Minibinder variants against a GCN5 family acetyltransferase

The target was a GCN5 family acetyltransferase from unclassified Opitutaceae, or possibly one domain of it. The site combined helices and loops, and offered exposed backbone, nonpolar patches and charges of both signs.

Target sequence: MTTPAIEAAAPDTIYRTSYLAALAASCAAGYEGFTLWHSGLAETDFLAFLRRLQRDEEGVDLPDGFVPASHLWLVTPERDVVGIVNVRHRLGPGNERVGGHIGYFVPHAFRGKGYGHLCLTHGLARARTLGIKRVLITCSPENTASRRIITRHGGVFESEVADPQAGRKLRFWITLPPPVPSAP

Starting binder, 94 residues: DDERERRRRAFRRRLLRYYNDFEYFLDSFMRKVDNGKFEEAIEEFEALVRIAFDFLRIVFEGDDDEDSEKAPWLFIMLFFALLVLLKKLRKDDD

The binder faced the site mainly with helix 1, supported by helix 2. All structures and binding effects below were computed from models of the complex, not measured. Each variant was made by replacing residues in the running best, initially the starting binder.

1. For R14Y with E44K, the model indicated greatly impaired binding. Binder Arg14, in helix 1, had formed a salt bridge with target Glu43, while binder Glu44, in helix 2, had grazed target Arg52. The variant found no reliable pose, so its new contacts were unknown. Removing one charge pair and placing a lysine near an arginine could both have hurt.

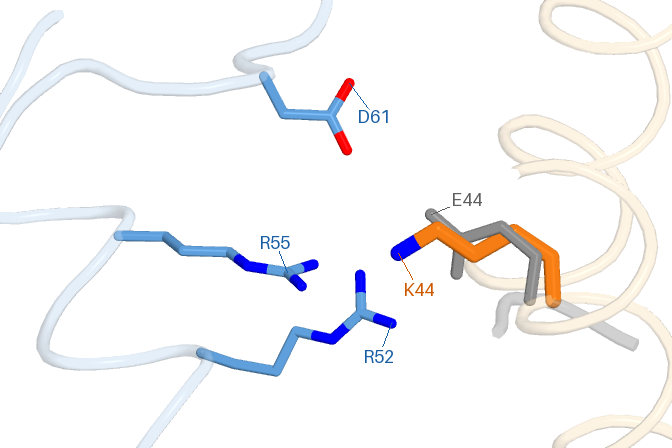
Binder E44K near target Arg52, Arg55 and Asp61, laid onto the earlier pose, with the old side chain gray, the new one orange and target residues blue. The close-ups each come from a single predicted structure, whose polar contacts are dashed; the description keeps to bonds found in a majority of the models.

2. The variant carrying R17Y, D21L and E43D was predicted to associate far less readily than the running best. In helix 1, binder Arg17 had rested on target Cys27, and binder Asp21 had lain against target His38 while hydrogen bonding to the backbone of Gly40 and Leu41. Binder Glu43 had no steady partner. No dependable pose emerged. Leucine cannot make those side-chain hydrogen bonds, a plausible cause that was not isolated.

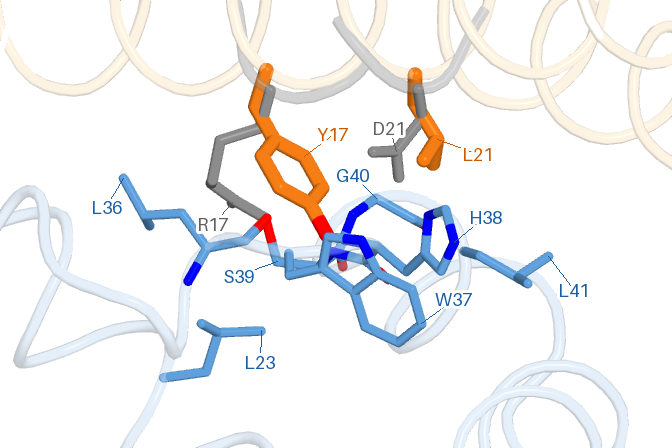
R17Y and D21L laid onto the earlier pose, near target Leu23 and Leu36 through Leu41.

3. With D21Q, K32R, E43W and R50H, the predicted binding outlook was strongly negative. Binder Lys32 had paired with target Asp61, and binder Arg50, in helix 2, with target Asp45. The model could not place this variant confidently. Glutamine is longer than aspartate and uncharged, and histidine is a poor salt-bridge partner, so several polar contacts were at risk. The tryptophan also added bulk where there had been no steady contact.

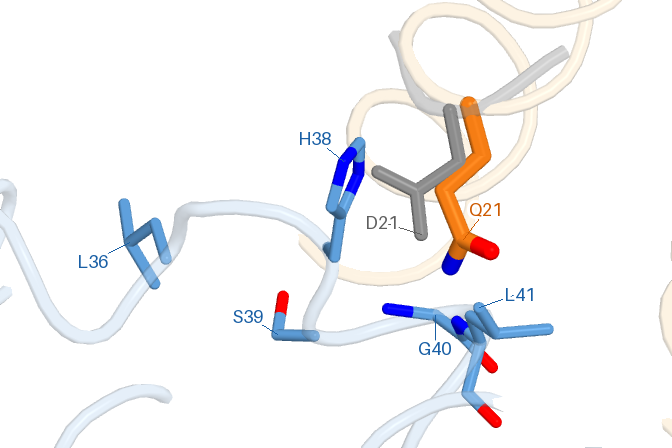
D21Q laid onto the earlier pose, beside target Leu36 and His38 through Leu41.

4. Y18M, R50T and D54E were expected to render the binder much less potent at binding than the running best. Binder Tyr18 had covered target Gly40 and Glu43, hydrogen bonding to the latter, and binder Asp54, in helix 2, had hydrogen bonded to target Thr44. The pose became uncertain. Methionine lacks the hydroxyl, threonine cannot form the salt bridge to target Asp45, and glutamate may have overreached.

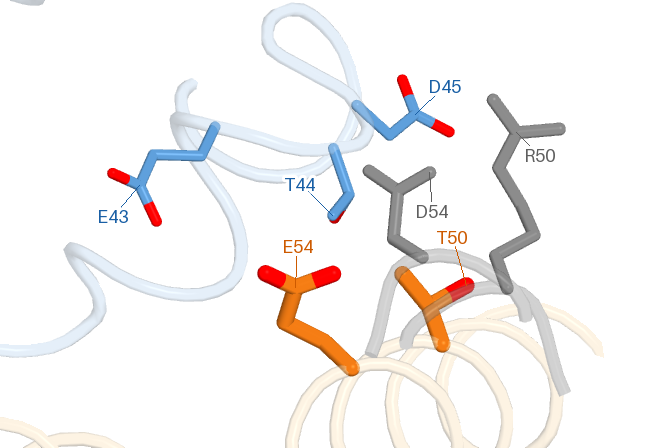
R50T and D54E beside target Glu43, Thr44 and Asp45.

5. A10Q with D21E appeared highly detrimental to binding in the model. Binder Ala10, in helix 1, had only brushed target Ala28. No credible pose remained to inspect. Glutamate preserved the charge of binder Asp21 but added a methylene, suggesting that reach mattered for bonding to the target backbone, although the larger glutamine could also have interfered.

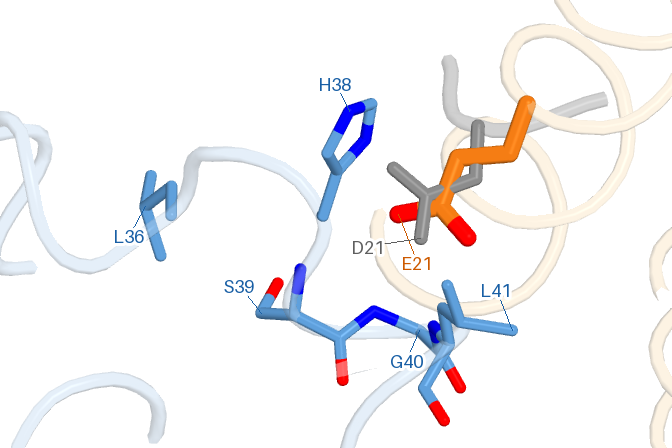
D21E laid onto the earlier pose, beside target Leu36 and His38 through Leu41.

6. The N20R and R50K variant was predicted to bind the target better. Binder Asn20, in helix 1, had lacked a steady contact, whereas arginine reached target Trp37. Binder Lys50 kept the salt bridge to target Asp45, and binder Arg13 gained packing against target Cys27. Arginine can lie favorably against an aromatic ring, but the two replacements were not tested apart. Both were carried into the new running best.

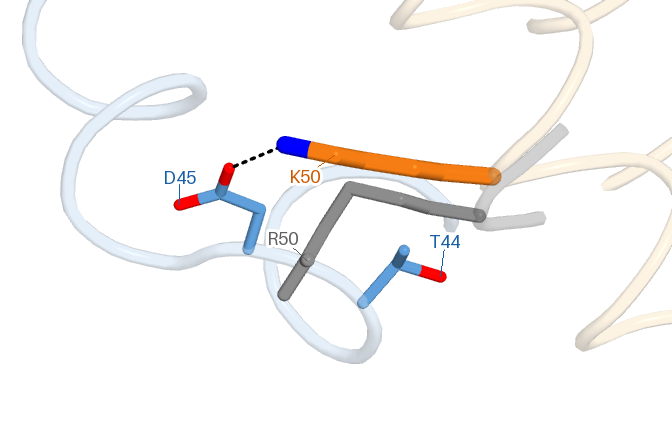
R50K beside target Thr44 and Asp45.

7. Modelling of A10Y, R13V, D21N and K50R pointed to severely impaired binding. Binder Ala10 and Arg13 had both sat against target Cys27, with Arg13 also bonding to its backbone, touching Gly30 and pairing with Glu32. The variant had no convincing pose. Tyrosine may have crowded this patch, valine could not supply the polar contacts, and asparagine removed the charge of binder Asp21. K50R merely restored a previously tolerated residue.

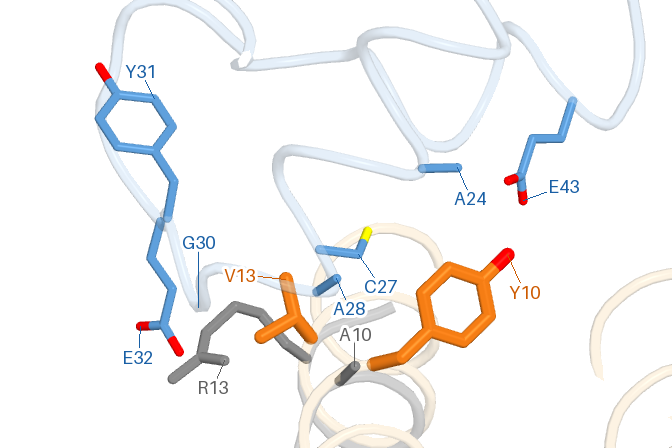
R13V and A10Y near target Ala24, Cys27, Ala28, Gly30, Tyr31 and Glu32.

8. With A10G, R31H and D54S, the binder was computed to associate more readily than the running best. Binder Ser54 preserved the hydrogen bond and packing with target Thr44, so that contact did not require a charge. Binder Gly10 only skimmed target Cys27, binder His31 gave up arginine's faint contact with the target's Leu62 to Asp64 loop, and binder Lys32 lost its salt bridge to target Asp61. The contacts did not explain the gain. This variant became the running best.

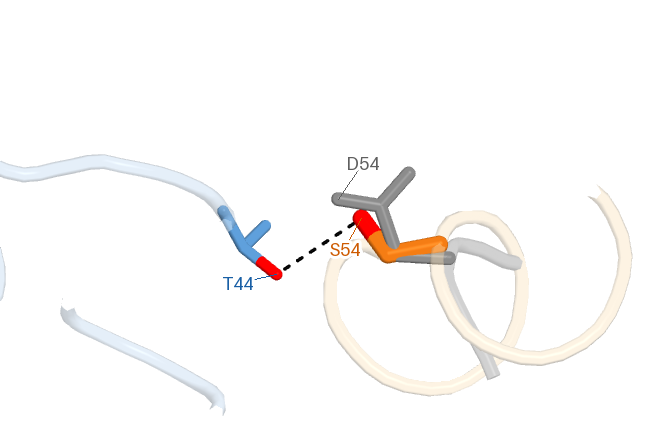
D54S beside target Thr44.

9. For R14I with D21L, the modelled binding outlook was sharply negative. The replacements put hydrocarbon where binder Arg14 had paired with target Glu43 and where binder Asp21 had bonded to the backbone of target Gly40 and Leu41. No stable placement was found. Covering those polar target groups without offering partners was probably costly.

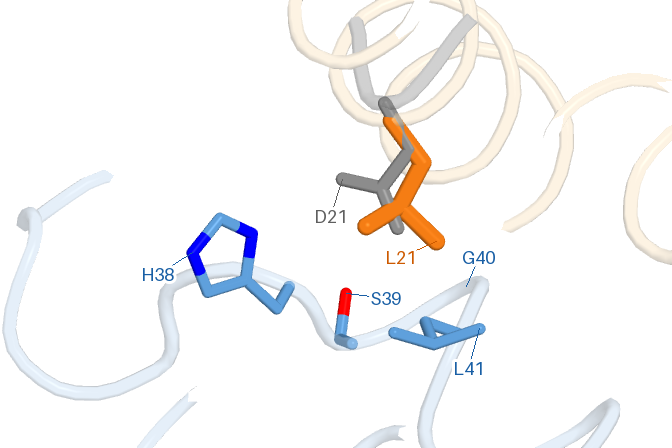
D21L laid onto the earlier pose, beside target His38, Ser39, Gly40 and Leu41.

10. R20H, K32H, E43M and S54A were predicted to leave the binder far less potent at binding than the running best. Binder His20 lost target Trp37, and binder Met43 lost the salt bridge that glutamate had by then formed with target Arg55. Binder Ala54, lacking a hydroxyl, scarcely met target Thr44. Binder His32 gained a hydrogen bond to target Asp61, and binder Tyr18 and Tyr24 added contacts, but the losses apparently outweighed them.

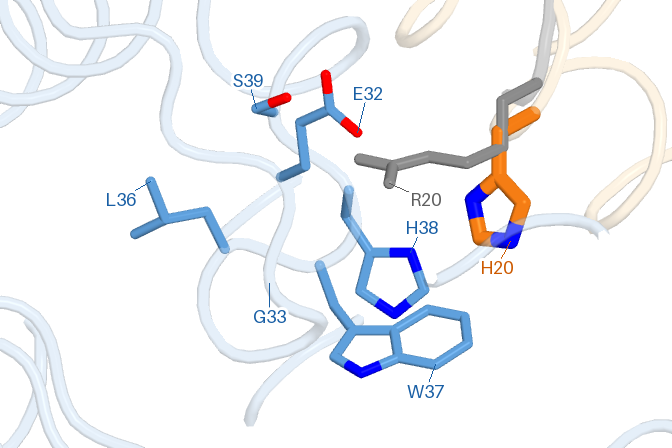
R20H near target Glu32, Gly33 and Leu36 through Ser39.

11. R20D, D21E and S28T together appeared very harmful to predicted binding. Binder Arg20 had leaned on target Trp37, and binder Ser28 had lightly touched target Asp61. The model settled on no trustworthy pose. Lengthening binder Asp21 was again suspect, though reversing the neighboring charge could have contributed.

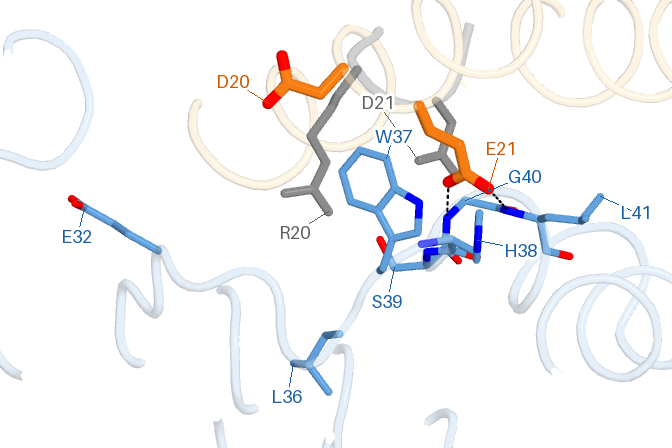
D21E and R20D near target Glu32 and Leu36 through Leu41.

12. The K50E and I58V variant was expected to bind the target much worse. Binder Glu50 faced target Asp45 with a like charge in place of a salt bridge, and binder Val58 lost isoleucine's slight contact with target Glu43. Binder Asp21 lost its bond to target Leu41, and binder Tyr18 its packing on target Glu43, despite new contacts at target Asp61 and Pro63. Repulsion was the likeliest explanation, though it was not isolated.

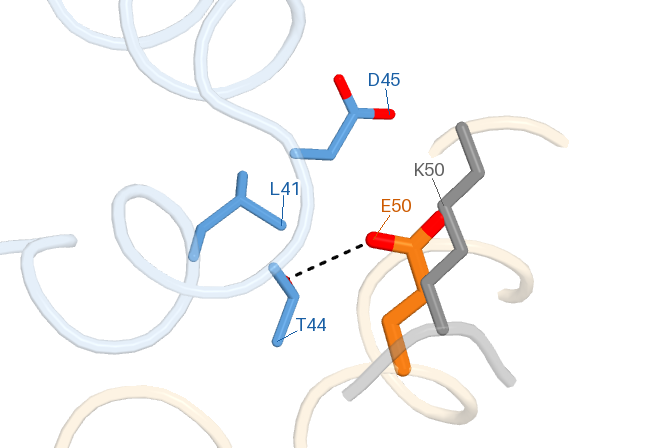
K50E beside target Leu41, Thr44 and Asp45.

13. For R14Y with Y18L, the calculation gave heavily impaired binding. Binder Arg14 and Tyr18, a helical turn apart, had both engaged target Glu43, through a salt bridge and a hydrogen bond respectively. The variant could not be positioned with confidence. Losing the positive charge and the original hydroxyl together probably left that carboxylate poorly satisfied.

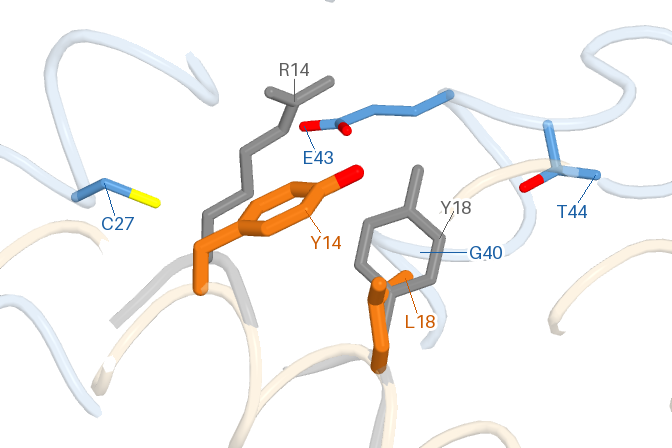
Y18L and R14Y laid onto the earlier pose, near target Cys27, Gly40, Glu43 and Thr44.

14. The R20K and E40D variant was predicted to associate about as readily as the running best. Binder Lys20 had no steady contact with target Trp37, suggesting that this packing was dispensable. In helix 2, binder Glu40 had sat near the like charge of target Asp61, whereas aspartate just brushed target Arg55. Packing on target Asp61 passed from binder Lys32 to His31. Small gains and losses may have cancelled, and neither replacement was kept.

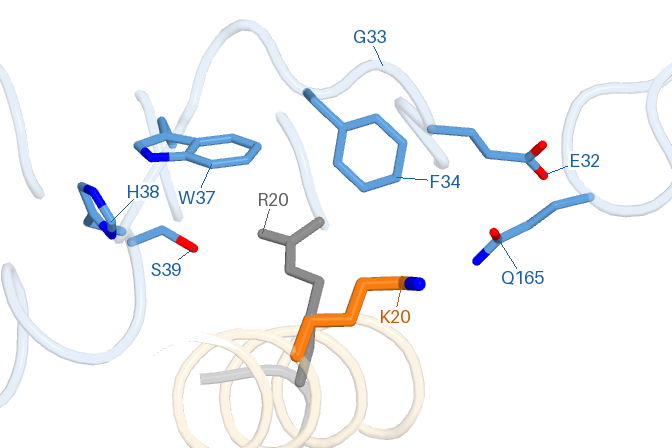
R20K near target Glu32, Gly33, Phe34, Trp37, His38 and Ser39.

15. For R17N with N35K, the computed binding outlook was positive. Binder Arg17 had contacted target Ser26, Cys27 and Tyr31, while the shorter asparagine hydrogen bonded to target Ser39. Position 35, in helix 1, had no steady contact before or after. Binder Arg6 and Arg9 reached target Ala28, and binder Arg20 bonded to the backbone of target Gly33, although binder Lys32 left target Asp61. Helix 1 may have seated more comfortably. Both replacements entered the running best.

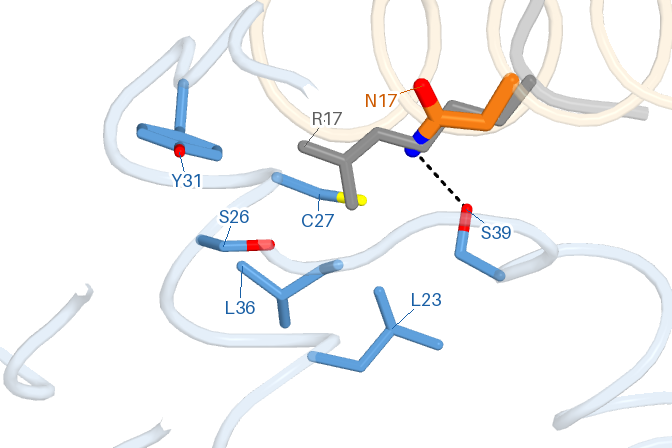
R17N near target Leu23, Ser26, Cys27, Tyr31, Leu36 and Ser39.

16. R13I, F25L, E44D and A47D were predicted to make the binder more potent at binding than the running best. Binder Ile13 gave up a salt bridge to target Glu32 but packed across Cys27, Gly30 and Glu32. Binder Leu25 kept phenylalanine's contact with target Arg52 and released Leu41. In helix 2, binder Asp47 reached target Leu41 and, unlike alanine, joined binder Asp44 in pairing with target Arg52. Binder Asp27 and Ser28 also met target Pro63, while binder Arg20 left target Trp37. The added charge pair plausibly helped, but no replacement could be credited alone. All were kept.

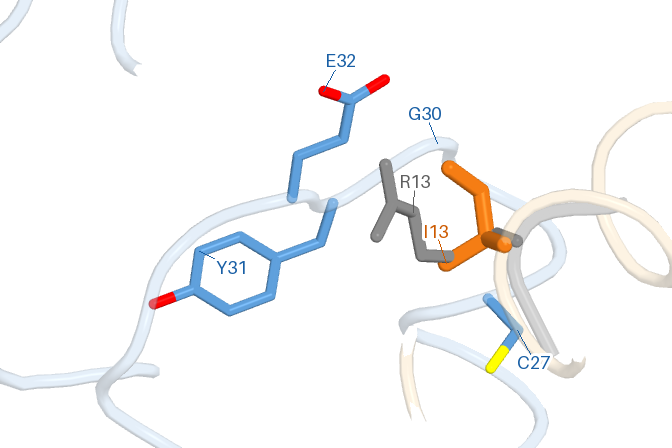
R13I beside target Cys27, Gly30, Tyr31 and Glu32.

This variant was the best overall, with a confidently modelled interface and far better predicted binding than the start. It carried A10G, R13I, R17N, N20R, F25L, R31H, N35K, E44D, A47D, R50K and D54S.

Final binder: DDERERRRRGFRIRLLNYYRDFEYLLDSFMHKVDKGKFEEAIEDFEDLVKIAFSFLRIVFEGDDDEDSEKAPWLFIMLFFALLVLLKKLRKDDD

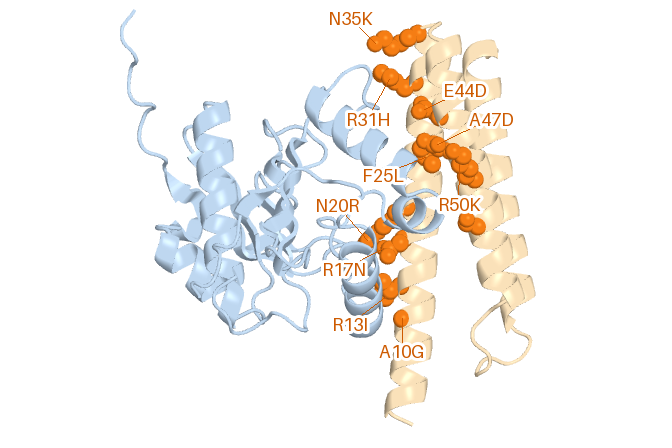
The final complex, with the target pale blue, the binder pale orange and the side chains that differ from the start as orange spheres.

The predictions favored a polar core against target His38 to Asp45. Binder Asp21 supplied a short carboxylate for the backbone of target Gly40 and Leu41, while binder Arg14 and Tyr18 gave target Glu43 a positive charge and a hydroxyl. Every variant that altered these positions fared far worse in the model, although always alongside other replacements. Target Asp45 suited lysine or arginine at binder position 50, and target Thr44 and Ser39 suited small hydrogen-bonding residues at binder positions 54 and 17.

Around that core, the models favored acidic residues at binder positions 43, 44 and 47 facing target Arg51, Arg52 and Arg55. Binder Ile13 covered the target's Cys27 patch, and binder Tyr24 lay against target Trp37, His38, Pro63 and Phe66. The predictions argued against lengthening or neutralizing binder Asp21, stripping target Glu43 of its partners, or placing an acid opposite target Asp45.